# Side-chain replacements in a nanobody against an Immunity protein 30 domain-containing protein

Target, an Immunity protein 30 domain-containing protein from Pseudomonadota: MNNALIMKEINKIISFCMVKGVQPSELAASIFESEYHHIESYKEGDKVVFVLSFIDRSEDDVSNIKMKYVYNESQQLISVNQKVNSGPYKIQWDRNQKLTDMLKSLAQMVPGDTALIDKLKDAIPNEFKDILYPHLKLVS

Starting nanobody, numbered sequentially along the chain: EVQLVESGGGLVQAGGSLRLSCAASGSISFFLRIGWYRQAPGKQRVVVASIRSDGSTRYSNSVKGRFTISRDNAKNTVYLQMNSLKPEDTAVYYCWLLNLFMKRYWGQGTQVTVSS

Modelled complex:
Amino acid sequence: MNNALIMKEINKIISFCMVKGVQPSELAASIFESEYHHIESYKEGDKVVFVLSFIDRSEDDVSNIKMKYVYNESQQLISVNQKVNSGPYKIQWDRNQKLTDMLKSLAQMVPGDTALIDKLKDAIPNEFKDILYPHLKLVS
Amino acid sequence: EVQLVESGGGLVQAGGSLRLSCAASGSISFFLRIGWYRQAPGKQRVVVASIRSDGSTRYSNSVKGRFTISRDNAKNTVYLQMNSLKPEDTAVYYCWLLNLFMKRYWGQGTQVTVSS
């Protein structure tokens, strides 16, 4: 029973590692909605950045929102950040943090009193080592 | 994937009150906006009230001072308290959500009927 639950959790993590997240073409399509007025993209080192700007309007108030989506060279979404008016960008979602949380949850399912990394190595089947072992550094 | 379920609609006399609820189920991480719109028969839908991720609230002029939107983070539920109801408030009320990835989700709607 614990092995089946552990395997379900491993499969969720594997699936997450393969997901690229929302793609730039889906974000760009939002520009056709009336509140959206600007989209820009640029490279920053080995990353690709998309910024989508829109007006969040009510009868009382108007706010300018900038949403920043950062992608790695594998086209995977690595962060989503929001800026409201002149305020700073604030992280709304982070791929490594999500993956860290999933790995920690998996380790809590594994019996034993060994270190967290050792629990994860014990739980991960050999056929998934290449996918998951590079990410174990997130839970040092 | 998010599922939105509205409840609390019904028939009420003018001057009365109703409280609508929108419970989110399924997997949810964060939202940019969540709120309510309404659609009267033969009319375009109108945004009634919304909450942004920072907690700020917004209302259309037609409901300001009479309706209050609120959120219970522990229950993942959004409420619309509707006071001093008028016949022109008669509509199907829909809960909606815009997530961080620009995906929009809609509920099935709940009927509110205000008799004179």

All structures were computed, and the effect of each replacement was inferred from those predictions rather than measured.

## 1. Mutant S53N

Binder Ser53, in CDR2, hydrogen-bonded to target Gln82. Its replacement by asparagine brought a large enhancement of predicted binding, and S53N was carried forward. Asn53 bonded to both Gln82 and Gln92 of the target, probably because its amide reaches farther than a hydroxyl and offers separate donor and acceptor groups.

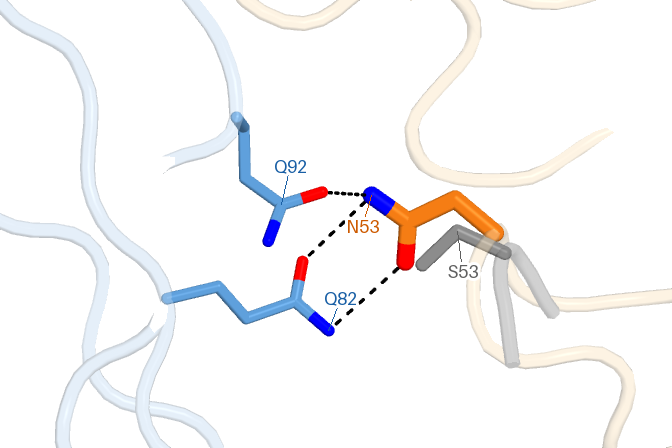
S53N beside target Gln82 and Gln92, with the old side chain gray, the new one orange and target residues blue. Here and below, any dashes link polar atoms that lie close in one sampled model; the description keeps to bonds found in a majority of the models.

## 2. Mutant M102Y

Binder Met102, in CDR3, lay against target Leu27, Tyr36, Leu52 and Met67. The tyrosine variant reduced predicted affinity and was set aside. The binder shifted, and Tyr102 met target Phe54, Asp56, Ile65 and Met67, hydrogen-bonding to Asp56, while binder Arg52 lost its salt bridge to that aspartate. A rigid ring may fit the original hydrophobic site less readily than flexible methionine.

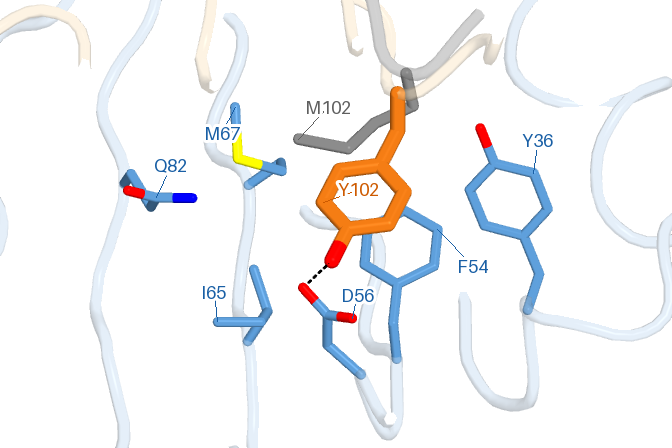
M102Y, with the old binder overlaid on the new pose, near target Tyr36, Phe54, Asp56, Ile65, Met67 and Gln82.

## 3. Mutant L32I/M102F

Binder Leu32, in CDR1, touched target Phe54 and Met67, near the site held by binder Met102. With isoleucine and phenylalanine in their places, modelled binding dropped sharply, and neither was kept. Ile32 retained both partners, while Phe102 exchanged target Leu27 for Ser30 and Phe54. Binder Phe101 lost target Val80. Crowding is plausible, but the blame cannot be divided between the replacements.

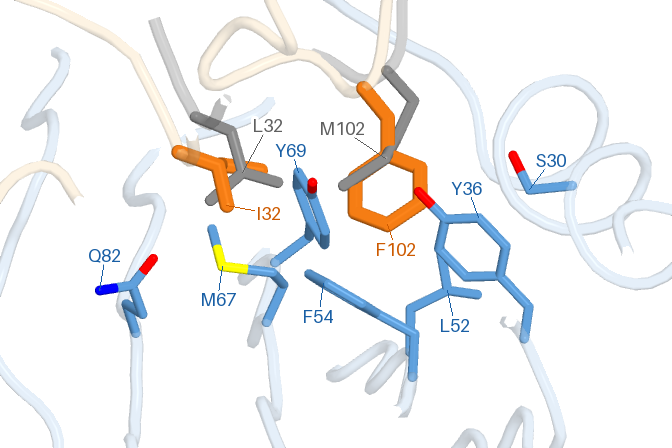
L32I/M102F with target Ser30, Tyr36, Leu52, Phe54, Met67, Tyr69 and Gln82.

## 4. Mutant F30N/R33K

In the binder's CDR1, Phe30 had no lasting contact, while Arg33 formed salt bridges with target Glu35 and Asp56. F30N/R33K made for a better predicted binder and became the best design so far. Asn30 only grazed target Trp93, and Lys33 kept just the Asp56 bridge. These contacts do not explain the gain, and neither replacement can be credited alone.

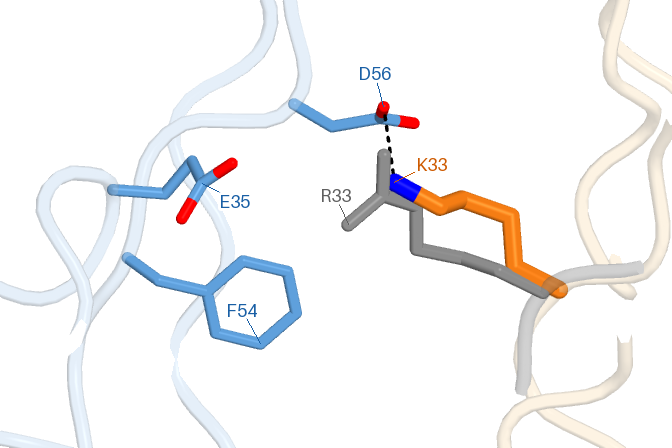
R33K with target Glu35, Phe54 and Asp56.

## 5. Mutant R52K

Binder Arg52, in CDR2, paired with target Asp56 and rested against Ile65. The lysine variant was expected to bind worse and was dropped. Lys52 preserved the salt bridge but lost Ile65, and binder Arg58 gave up some contact with Asp56. Charge alone was apparently insufficient, perhaps because arginine's broad, flat end also supplies packing.

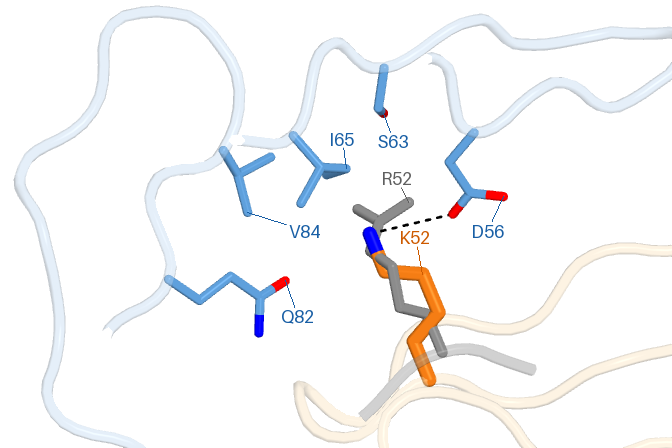
R52K with target Asp56, Ser63, Ile65, Gln82 and Val84.

## 6. Mutant L100M

Binder Leu100, in CDR3, leaned on target Gln92 and hydrogen-bonded through its backbone to Tyr69. Changing it to methionine greatly impaired predicted binding, so leucine stayed. Met100 kept both contacts and added target Val80, but binder Leu32 lost target Phe54 and binder Arg52 lost Ile65. The longer, unbranched chain may have disturbed packing elsewhere.

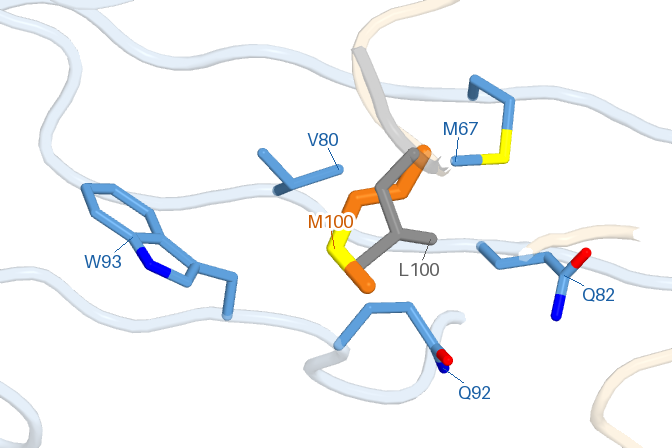
L100M with target Met67, Val80, Gln82, Gln92 and Trp93.

## 7. Mutant F101D

Binder Phe101, in CDR3, nestled among target Val22, Leu77, Val80 and Trp93. Aspartate here lowered computed affinity substantially and was rejected. Of those partners, Asp101 reached only Val22. A short carboxylate probably leaves this hydrophobic pocket unfilled while paying a price for shedding water.

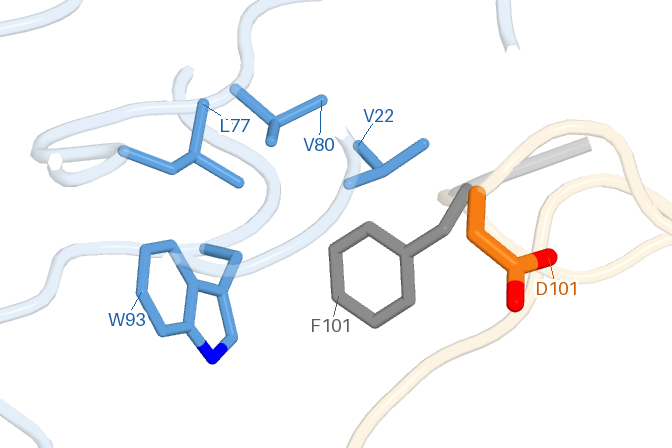
F101D with target Val22, Leu77, Val80 and Trp93.

## 8. Mutant F101P

The same pocket-filling binder residue, Phe101, was next replaced by proline. Predicted binding fell steeply, and phenylalanine remained. The complex could not be modelled reliably, so no new contacts can be described. Proline offers far less surface and constrains the backbone, either of which could matter.

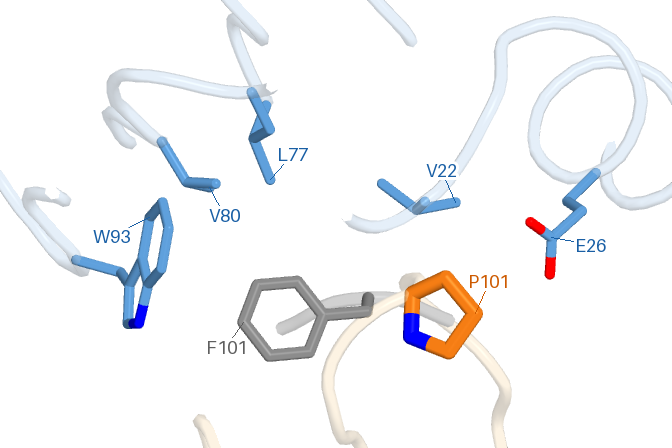
F101P with target Val22, Glu26, Leu77, Val80 and Trp93.

## 9. Mutant N30T

Binder Asn30 only brushed target Trp93. Threonine in its place left predicted binding essentially unchanged, and asparagine was retained. Thr30 made the same faint contact, suggesting that this peripheral position hardly distinguishes between these small polar side chains.

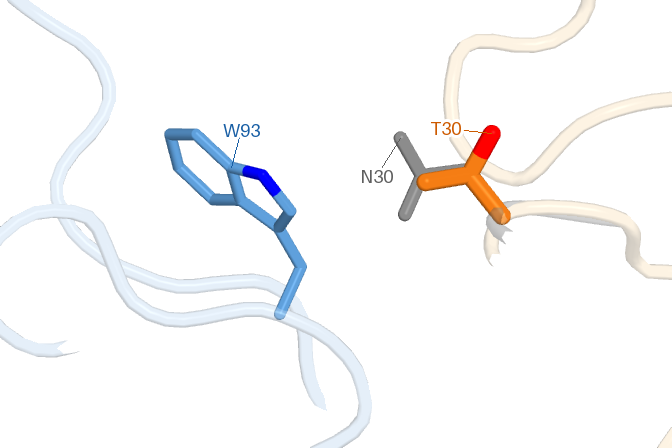
N30T with target Trp93.

## 10. Mutant R58E/F101L

Binder Arg58, in CDR2, formed salt bridges with target Asp56 and Asp61, hydrogen-bonded to Ser63 and the Asp56 backbone, and touched Ser58. Binder Phe101 occupied the hydrophobic pocket. R58E/F101L was predicted to bind far worse and was dropped. No dependable arrangement of the two proteins emerged. Glutamate might be repelled by the acidic loop, and leucine might underfill the pocket, but their effects were not separated.

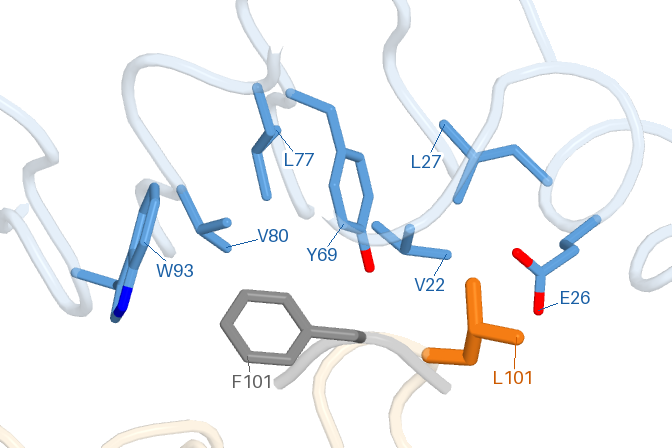
F101L with target Val22, Glu26, Leu27, Tyr69, Leu77, Val80 and Trp93.

## 11. Mutant R104P

Binder Arg104, in CDR3, made a salt bridge with target Glu33. Changing it to proline severely impaired predicted binding, so arginine stayed. Pro104 found no stable partner, and binder Arg58 lost its hold on target Asp56. Both the missing charge and an altered CDR3 backbone may have contributed.

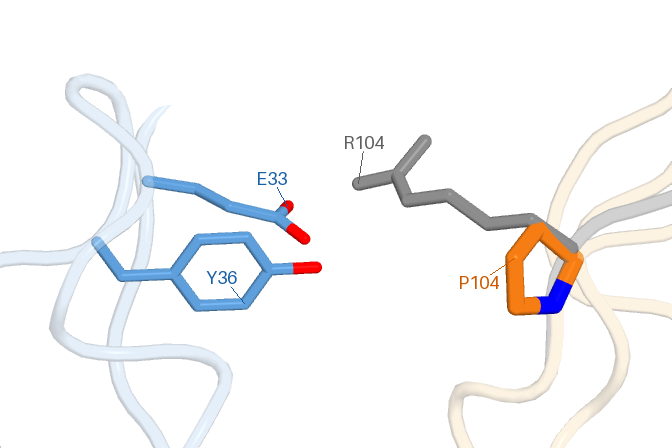
R104P with target Glu33 and Tyr36.

## 12. Mutant K33L

Binder Lys33 formed a salt bridge with target Asp56. The leucine variant greatly reduced modelled affinity and was discarded. Leu33 had no persistent contact, and the binder moved. Its Arg52 lost target Asp56 and Ile65, while its Tyr37 and Arg38 picked up target Asp56 and Glu59, respectively. A hydrophobic side chain may be poorly suited to this polar spot.

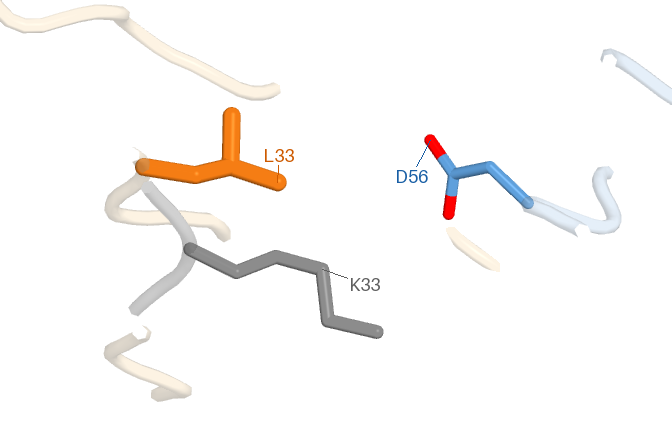
K33L with target Asp56.

## 13. Mutant L100I

Binder Leu100, which touched target Gln92 and bonded through its backbone to Tyr69, was replaced by isoleucine. Predicted binding held about steady, and leucine was kept. Ile100 preserved both interactions and added target Met67 and Val80. Set beside the methionine result, this suggests that a compact, branched shape matters more here than extra contacts.

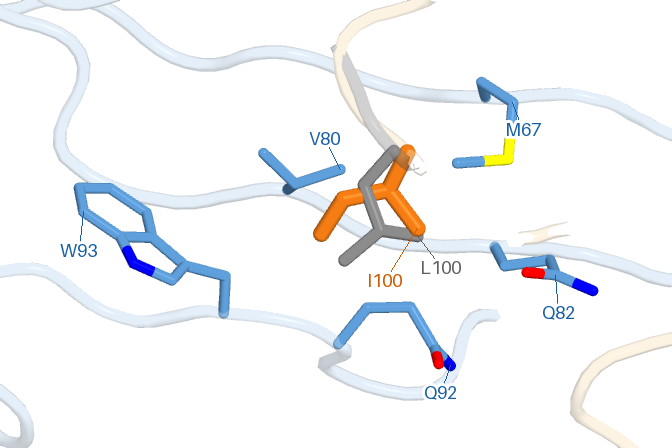
L100I with target Met67, Val80, Gln82, Gln92 and Trp93.

## 14. Mutant L32Y

Binder Leu32 sat against target Phe54 and Met67. L32Y made for a better predicted binder and became the best design so far. Tyr32 gave up Met67 but spread across target Phe54, Asp56, Ile65 and Gln82, hydrogen-bonding to Asp56. Binder Arg52 traded target Ile65 for a hydrogen bond to Ser63. Tyrosine probably suits this mixed surface because its ring covers nonpolar groups while its hydroxyl meets the carboxylate.

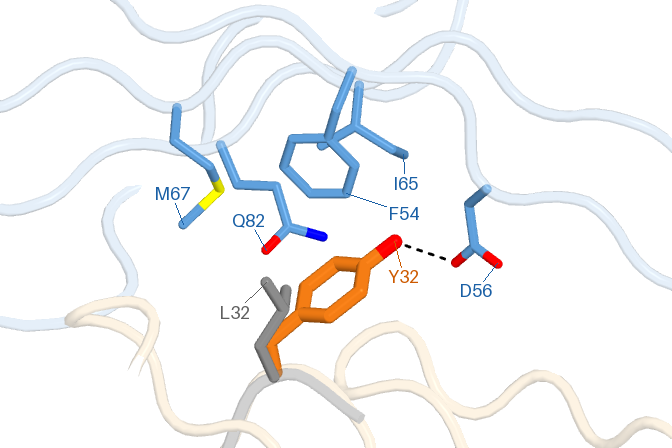
L32Y with target Phe54, Asp56, Ile65, Met67 and Gln82.

## 15. Mutant K33N

Binder Lys33, still paired with target Asp56, was replaced by asparagine. The variant showed neither a clear gain nor a clear loss in predicted binding, and lysine stayed. Asn33 made no lasting contact, but binder Arg58 gained a salt bridge to Asp56, possibly compensating. Polarity may therefore matter more than charge at position 33, although asparagine was tested with binder Tyr32 present and leucine without it.

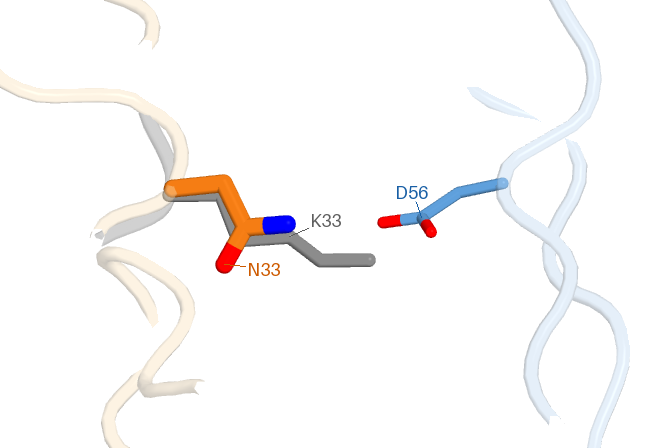
K33N with target Asp56.

## The best design and what the target wants

The best design overall carried F30N/L32Y/R33K/S53N and was predicted to bind far better than the start, with a confidently modelled interface.

Final sequence: EVQLVESGGGLVQAGGSLRLSCAASGSISNFYKIGWYRQAPGKQRVVVASIRNDGSTRYSNSVKGRFTISRDNAKNTVYLQMNSLKPEDTAVYYCWLLNLFMKRYWGQGTQVTVSS

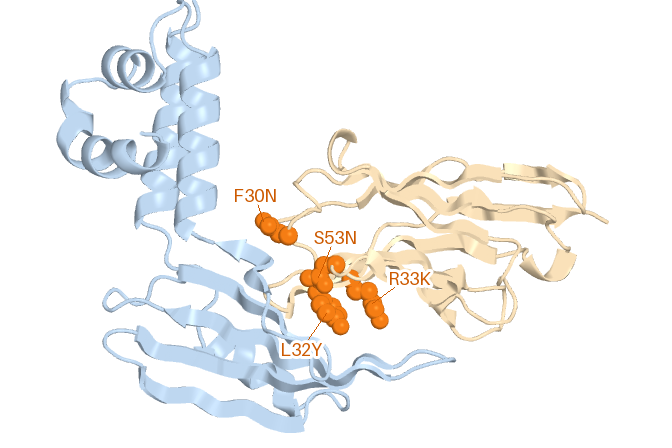
The whole final complex, with the target pale blue, the binder pale orange and side chains that differ from the start as orange spheres.

The predictions favored a hydrophobic CDR3. That meant a branched leucine or isoleucine at binder position 100, phenylalanine at 101 against target Val22, Leu77, Val80 and Trp93, and flexible methionine at 102 against target Leu27, Tyr36, Leu52 and Phe54.

Around this core, they favored positive charge facing the target's acidic residues: binder Arg52 at Asp56, Arg58 at Asp61, and Arg104 at Glu33 and Glu35. In the binder's framework, Asn61 and Lys64 engaged target Glu59 and Asp60, though neither was varied. Binder position 33 accepted lysine or, alongside Tyr32, asparagine, and position 30 accepted asparagine or threonine. The clearest individual gains came from side chains that added a hydrogen bond, with binder Asn53 spanning target Gln82 and Gln92 and binder Tyr32 reaching target Asp56.

The predictions argued against leucine at binder position 33, lysine at 52, methionine at 100, aspartate at 101, tyrosine at 102, and proline at 101 or 104. L32I/M102F and R58E/F101L were also disfavored, but were judged only as pairs.